Varying a nanobody against a BolA family regulator

The target, a BolA family transcriptional regulator from an Omnitrophica bacterium, had this sequence: MLSKDKIEEILYQSINVDRLVIMDDSAKHTGHAESVKSGGGHFAIHIVSDDFIGKTRVQRHKMIYTVLNDYMGQDIHALAIKAQTMAELEQK

The starting nanobody (VHH) had this one: QVQLQESGGGLVQPGGSLRLSCAASGSVFRILLMGWYRQPPGKQREWVATILPPGDTEYADSVKGRFAISRDNAKNTVYLQMNDLKPEDTAVYYCNAWYGGEDSWGQGTQVTVSS

The two are predicted to dock like this:
Amino acid sequence: MLSKDKIEEILYQSINVDRLVIMDDSAKHTGHAESVKSGGGHFAIHIVSDDFIGKTRVQRHKMIYTVLNDYMGQDIHALAIKAQTMAELEQK
Amino acid sequence: QVQLQESGGGLVQPGGSLRLSCAASGSVFRILLMGWYRQPPGKQREWVATILPPGDTEYADSVKGRFAISRDNAKNTVYLQMNDLKPEDTAVYYCNAWYGGEDSWGQGTQVTVSS
């Protein structure tokens, strides 16, 4: 079963991560037959990296999807991504 | 492979509205990166709008404030609400989905804005 710690490891190996927060939102689906049998698959990722400079939000999503490709659809059923540069994070 | 089916195109007067629909096949709908493109007569296909999971949206400058993209996960369908239509919006509109490194395209639906 895919864990947030495994997702974190994969992201650090592939992207120059400045900050990373991963939430396993599968617990919000507790009691659903799918959640009980499959063990989750709903994740939220907030990732900050200057590898995103010059990339649109769609391009940033595609980067993350590509890194996690082996898990998409099978282990990851829903994925929310907030992908920022350091400059974008500091603007707030 | 994702199969996409557009509908809702037609002829409309300037200032009018249309709502396009794109039904997607497959079990991976919630993680598809979906959007709309359009191809004006004699021009290259151009990006219009994208909806990102879980529901964030982006728009081309030429349509901001007039078009709205949305998604209905229960129906596996993405919509493009087009308001205040202009002759420049005349095009074949294509639904797009990206998954697994590949783009999938619908067959297109014609939108014609004319007096």

The site combined a helical face of the target, from Arg57 to Asn69, with a loop bearing Met72 and a strand through Ala78 and Ala80. The nanobody's CDR1 lay against the helix and reached the loop and strand. CDR2 covered the Arg57 end, and CDR3 met Lys62, Tyr65 and Met72. Residues are numbered sequentially along each chain, not by an antibody scheme, and every change was in the nanobody. All structures and binding changes described here were predicted by computer, not observed in experiments.

The first variant was W98F, in CDR3, where the tryptophan rested against the target's Lys62 and Tyr65. Predicted affinity increased. Phe98 kept both neighbors, and the nanobody's Asp103 gained a salt bridge to Lys62. The smaller ring may have fitted better and left the lysine freer to pair. This became the working design.

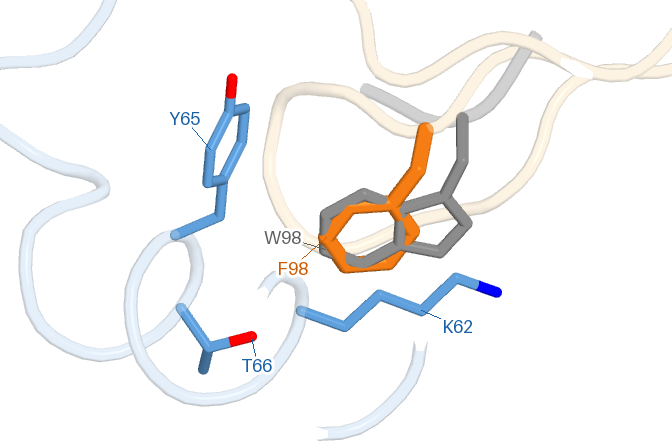
W98F beside target Lys62, Tyr65 and Thr66, with the old side chain gray, the new one orange and target residues blue. Each close-up shows one of several predicted models, with close polar atoms joined by dashes; the description keeps to bonds found in a majority of the models.

E58D shortened a CDR2 glutamate that lay against the target's Arg57 and formed a salt bridge with it. The variant scored about level with the working design in silico. Asp58 hardly reached the arginine, while nanobody Leu33 picked up contact with target Val58. Either the salt bridge was worth little or the new contact offset its loss. Glu58 stayed.

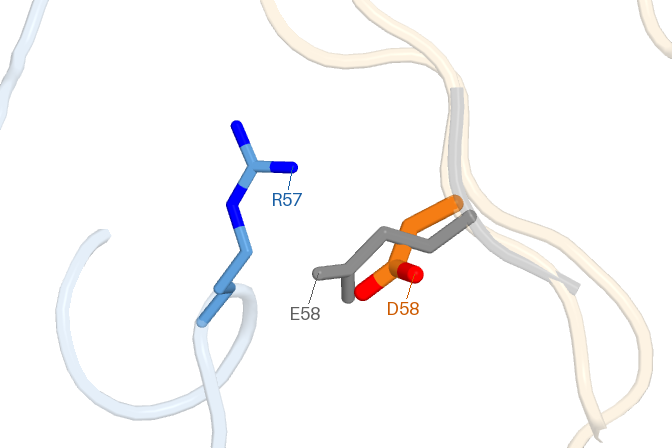
E58D with target Arg57.

F98Y added a hydroxyl to the ring beside the target's Lys62 and Tyr65. This variant was expected to be a weaker binder. Tyr98 retained those contacts and even formed a hydrogen bond to target Thr66. A polar group must shed water to enter an interface, and the new bond may not have repaid that cost. Phe98 remained.

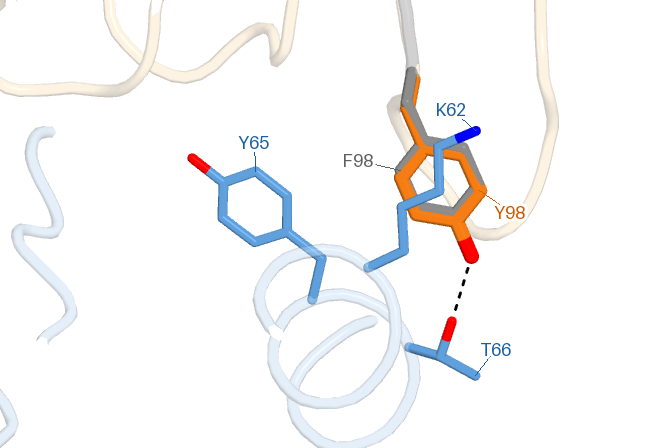
F98Y with target Lys62, Tyr65 and Thr66.

L52F/G100N changed a CDR2 leucine touching the target's Arg57, Val58 and His61, and a CDR3 glycine that only grazed Asn69. The modelled interface improved. Phe52 presented a broader, flatter surface to the same residues, and Asn100 formed a hydrogen bond to Asn69. Nanobody Ile31 also reached target Ile76, although Leu33 lost Lys62 and Glu58 lost its salt bridge. Either change could have supplied the gain, and both entered the working design.

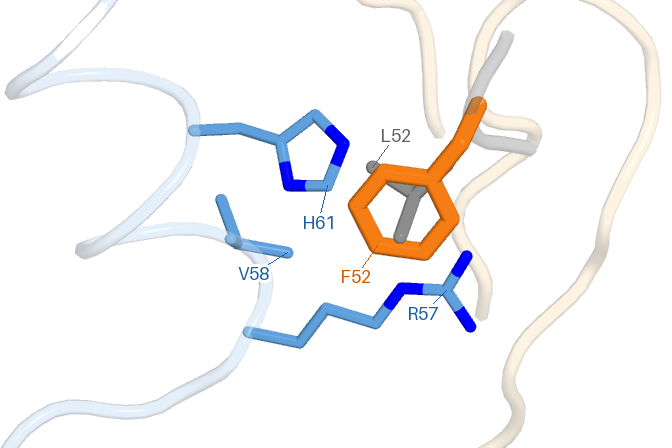
L52F with target Arg57, Val58 and His61.

G101A added a methyl group to a CDR3 glycine whose backbone was hydrogen-bonded to the target's Asn69. It outperformed the working design in silico. Ala101 made the same bond, so the contacts did not explain the gain, though alanine's more restricted backbone may have steadied the loop. The change was carried forward.

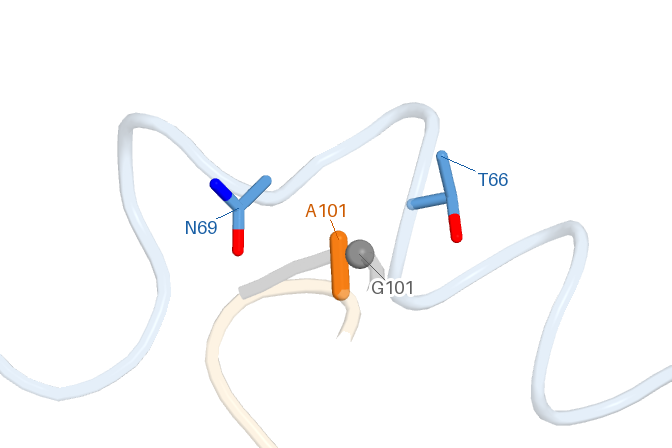
G101A with target Thr66 and Asn69.

In F98W/Y99F, the ring against the target's Lys62 and Tyr65 was enlarged again, and the hydroxyl was removed from Tyr99, which touched target Met72 and hydrogen-bonded to its backbone. Predicted affinity decreased. Both rings kept their neighbors, but the bond to Met72 disappeared, as did the one from Ala101 to Asn69. Tryptophan had already been the poorer choice at 98, so the hydroxyl's share was uncertain. Neither change was kept.

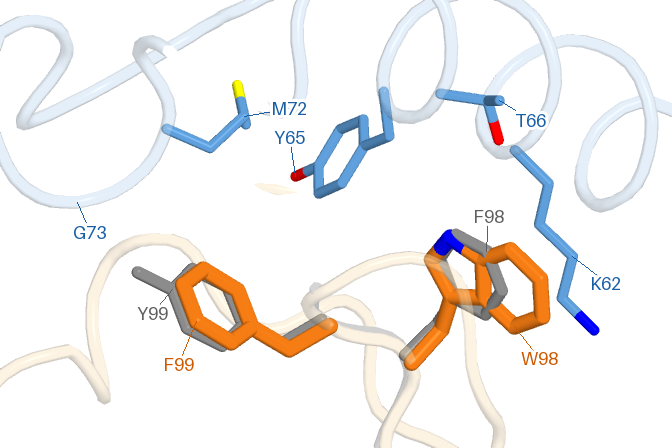
F98W/Y99F with target Lys62, Tyr65, Thr66, Met72 and Gly73.

I31V/F98L reduced two hydrophobic side chains. Ile31, in CDR1, touched the target's Met72 and the stretch from Ile76 to Leu79, and its backbone hydrogen-bonded to Tyr65. Phe98 lay against Lys62 and Tyr65. The modelled interface deteriorated sharply, and the pair was dropped. Val31 had no stable contact, while Leu98 kept its neighbors. Nanobody Tyr99 lost Met72, Asn100 lost its bond to Asn69, and Trp47 now touched target Val58. Such scattered effects suggested that the nanobody had shifted, though either change could have been responsible.

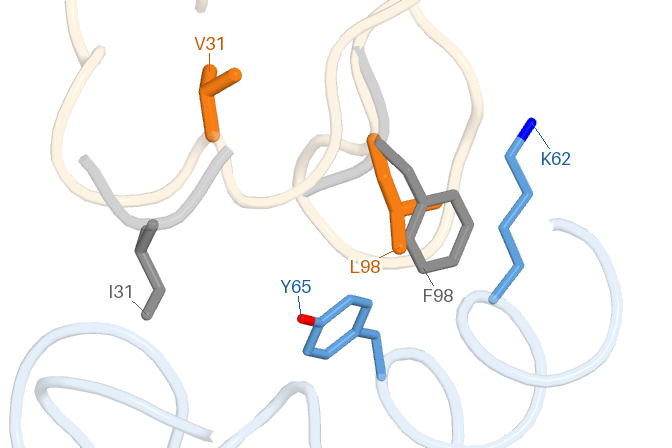
I31V/F98L with target Lys62 and Tyr65, the old binder laid onto the new pose.

N100G removed the side chain that hydrogen-bonded to the target's Asn69. The variant scored below the working design in the model. Gly100 only brushed Tyr65, Thr66 and Asn69, and Ala101 lost its backbone bond to Asn69 too. This single change showed that Asn100 mattered in its own right, probably both by bonding and by positioning the loop. It stayed.

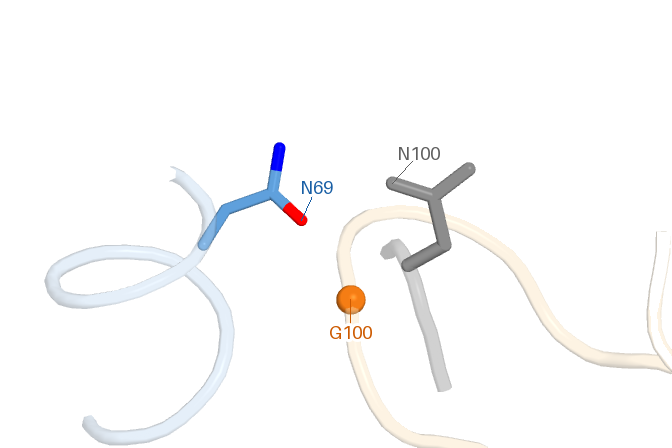
N100G with target Asn69.

T50V/P53V altered two CDR2 residues: a threonine against the target's Val58, and a proline that scarcely met Tyr65, Leu79 and Ala80. The result was expected to be a weaker binder. Val50 still touched Val58, Val53 gained target Ala78, and nanobody Glu58 recovered its salt bridge with Arg57. These contacts offered no explanation for the decline, and the working design stood.

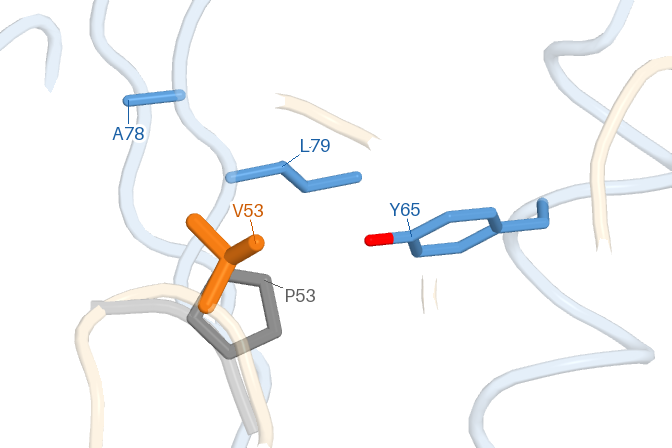
P53V with target Tyr65, Ala78 and Leu79.

E58W put a large aromatic group in place of the glutamate lying along the target's Arg57. Predicted affinity decreased steeply. Trp58 still touched the arginine, a pairing that is often favorable. Since aspartate had been tolerated with little contact, the likelier problem was the added bulk or the loss of negative charge near Arg57. Glu58 was retained.

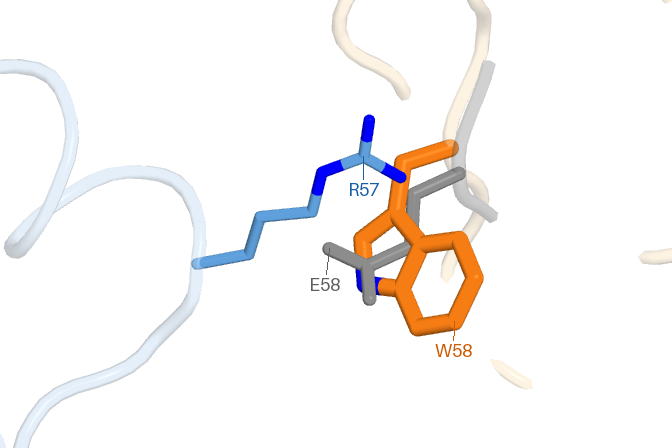
E58W with target Arg57.

F98N placed a small polar amide where the ring met the target's Lys62 and Tyr65. It underperformed badly in silico and was discarded. The complex could not be modelled with confidence, so no new contacts could be described. Asparagine presumably offered too little nonpolar surface to cover the tyrosine ring and the lysine's hydrocarbon stem.

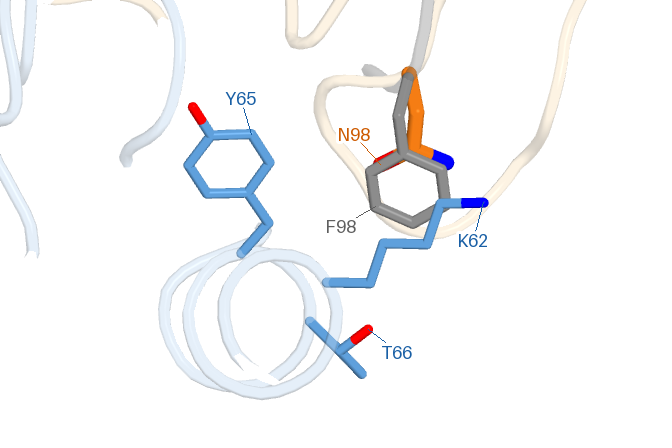
F98N with target Lys62, Tyr65 and Thr66.

P53S/A101F replaced the proline at the fringe of the target's Tyr65, Leu79 and Ala80, along with the alanine whose backbone bonded to Asn69. This variant was expected to be a stronger binder. Ser53 hydrogen-bonded to the backbone of Leu79, and Phe101 lay across Thr66 and Asn69. The backbone bond to Asn69 now came from Asn100, while nanobody Ile31 lost Leu79. A small polar group at the strand and a ring on the helix both plausibly helped, but their effects could not be separated. Both joined the working design.

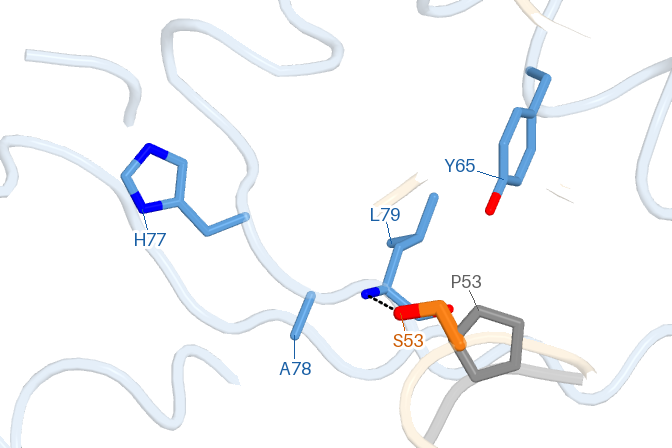
P53S with target Tyr65, His77, Ala78 and Leu79.

T50I/Y99L changed the threonine against the target's Val58 and the tyrosine that touched and hydrogen-bonded to Met72. The variant scored far below the working design in silico. Ile50 kept Val58, and Leu99 touched Tyr65 and Met72 but could not make the hydrogen bond. Asn100 lost its side-chain bond to Asn69, although Ile31 gained target His77 and Leu79. Added nonpolar contact apparently did not replace the polar links, and crowding at 50 was also possible. Neither change was adopted.

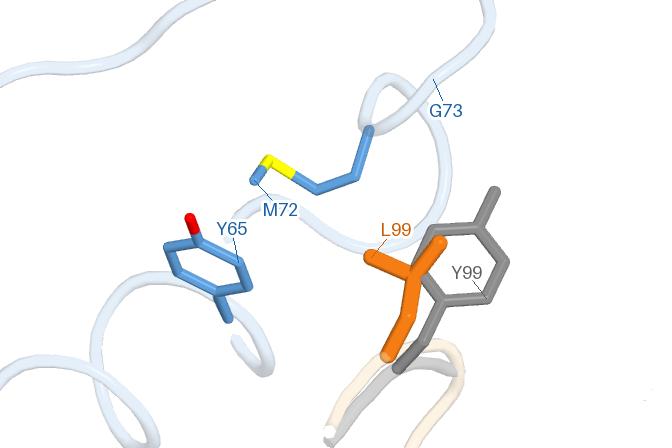
Y99L with target Tyr65, Met72 and Gly73.

N100G was then tried in the new setting, where Asn100 held the target's Asn69 through both side chain and backbone. Predicted affinity decreased greatly. Gly100 made a backbone bond to target Thr66 instead, and nanobody Leu33 lost His61 while Ile31 regained Leu79. The penalty was larger than before, perhaps because more of the link to Asn69 now depended on this residue. Asn100 stayed.

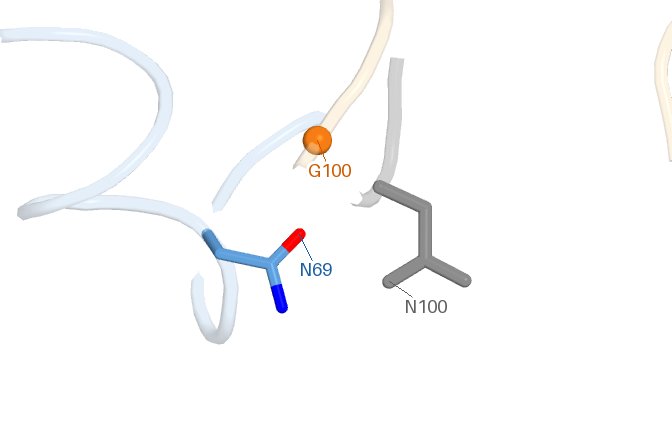
N100G with target Asn69.

Y99G/F101G stripped two rings from CDR3, one anchored at the target's Met72 and the other covering Thr66 and Asn69. The modelled interface deteriorated. Gly99 made no lasting contact, and Gly101 only skimmed Asn69. Nanobody Ile31 gained Ile76 and His77 but lost its backbone bond to Tyr65. Less buried surface and a looser loop were likely causes, and both rings were kept.

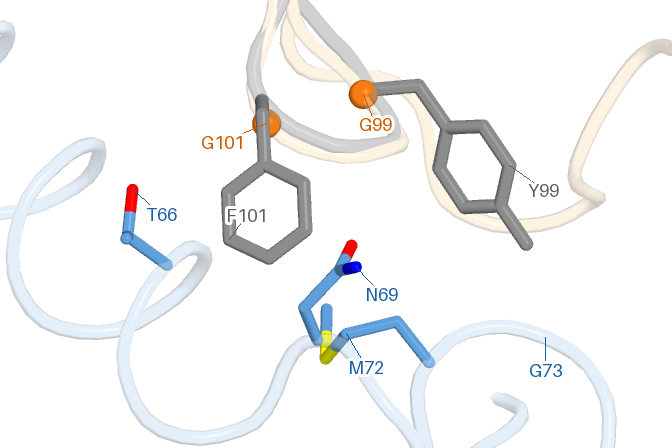
Y99G/F101G with target Thr66, Asn69, Met72 and Gly73.

S53M/N100G replaced the serine bonded to the backbone of the target's Leu79 and the asparagine bonded to Asn69. It was expected to be a much weaker binder. Met53 touched Leu79 and Ala80 without the hydrogen bond, and Gly100 made only glancing contacts. Nanobody Pro54 lost Ala80, and Phe101 lost Thr66. N100G alone had already caused a large drop, so little could be concluded about methionine. The working design was unchanged.

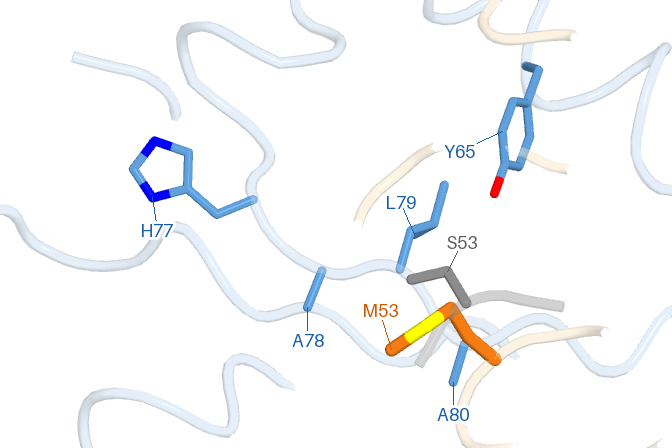
S53M with target Tyr65, His77, Ala78, Leu79 and Ala80.

L32V/D56T changed a CDR1 leucine in marginal contact with the target's Tyr65 and a CDR2 aspartate that formed a salt bridge with Arg57. The pair underperformed by a wide margin in silico and was set aside. Val32 had no consistent contact, Thr56 made a neutral hydrogen bond to Arg57, and Asn100 lost its backbone bond to Asn69. Losing the charge pair was a plausible cause, though Leu32 might also have supported the loops.

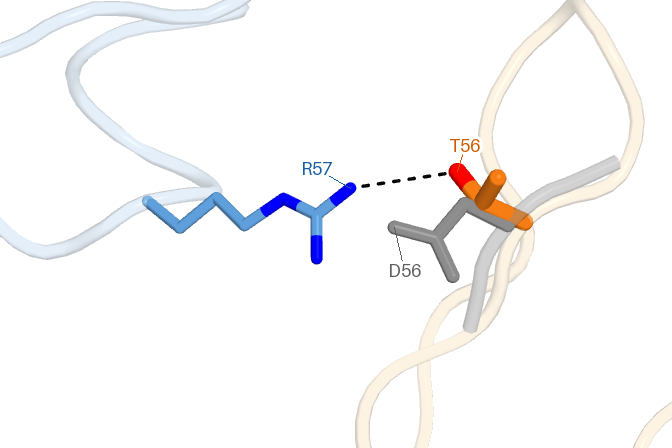
D56T with target Arg57.

F52I exchanged the ring touching the target's Arg57, Val58 and His61 for a branched aliphatic side chain. Predicted affinity decreased markedly. Ile52 reached only His61, Ser53 lost its bond to Leu79, and Pro54 lost Ala80. Phenylalanine, which was retained, seemed both to fill this spot and to hold its CDR2 neighbors against the target's strand.

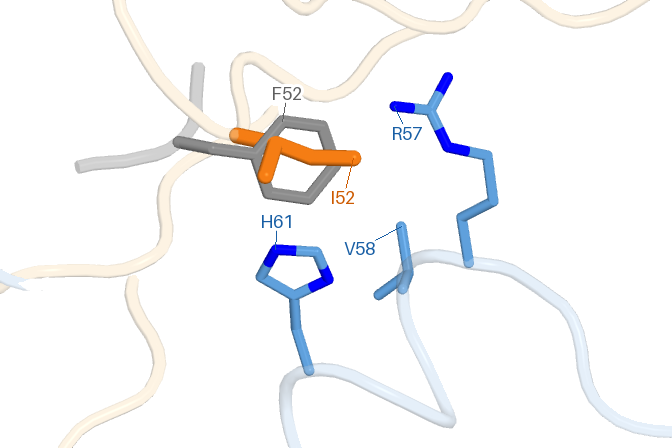
F52I with target Arg57, Val58 and His61.

F52W put a larger ring against the same target residues, Arg57, Val58 and His61. The modelled interface deteriorated severely. Trp52 kept those contacts, and nanobody Ile31 gained Ile76 and Leu79, but Thr50 lost Val58, Ser53 lost its bond to Leu79, and Pro54 lost Ala80. The extra bulk probably displaced CDR2, so Phe52 stayed.

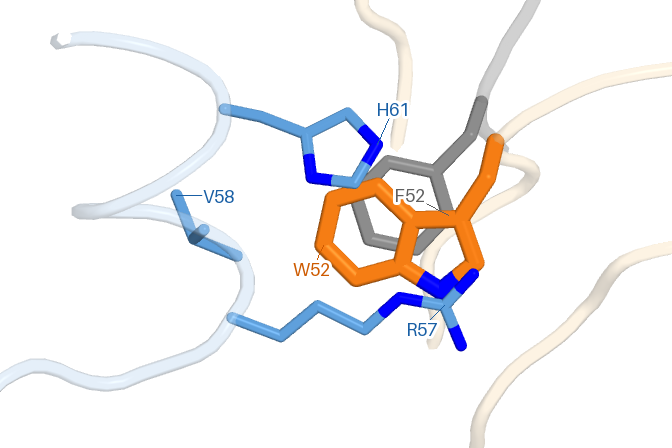
F52W with target Arg57, Val58 and His61.

The best design overall was the working design reached with P53S/A101F. It differed from the start by L52F/P53S/W98F/G100N/G101F, had a confidently modelled interface, and was expected to be a much stronger binder.

Its sequence was: QVQLQESGGGLVQPGGSLRLSCAASGSVFRILLMGWYRQPPGKQREWVATIFSPGDTEYADSVKGRFAISRDNAKNTVYLQMNDLKPEDTAVYYCNAFYNFEDSWGQGTQVTVSS

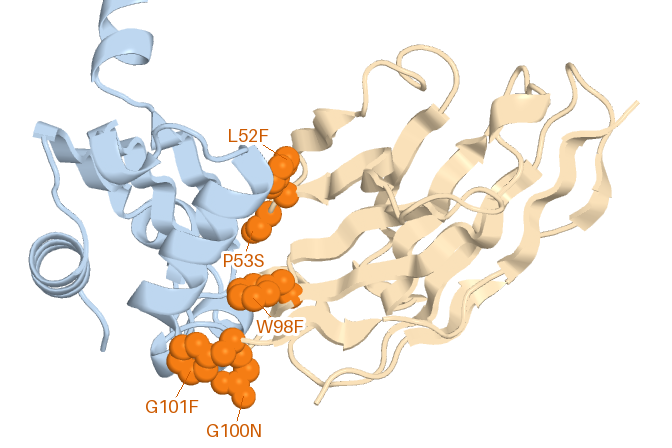
The whole final complex, with the target pale blue, the binder pale orange and side chains that differ from the start as orange spheres.

For this target, the predictions favored two closely fitted phenylalanines on the helical face: nanobody Phe52 against Arg57, Val58 and His61, and Phe98 against Lys62 and Tyr65. Tryptophan did worse at both positions, as did isoleucine at 52 and tyrosine or asparagine at 98. They also favored Asn100, whose amide and backbone held the target's Asn69.

With less certainty, because the evidence came from paired changes, they favored Ile31 against the target's Tyr65, Met72 and Ala78, a small hydrogen-bonding Ser53 at the backbone of Leu79, Tyr99 with its hydroxyl at the backbone of Met72, and Phe101 over Thr66 and Asn69. Acidic residues suited the target's positive charges, with Asp56 at Arg57 and Asp103 at Lys62, although Asp103 was never varied. Position 58 accepted either acid and needed no salt bridge.

The predictions argued against tryptophan at 58, glycine at 100 or 101, and trading polar links for nonpolar contact alone. An added hydrogen bond or a larger side chain did not guarantee a gain, and the favored residues were generally those that fitted while leaving their neighbors' contacts in place.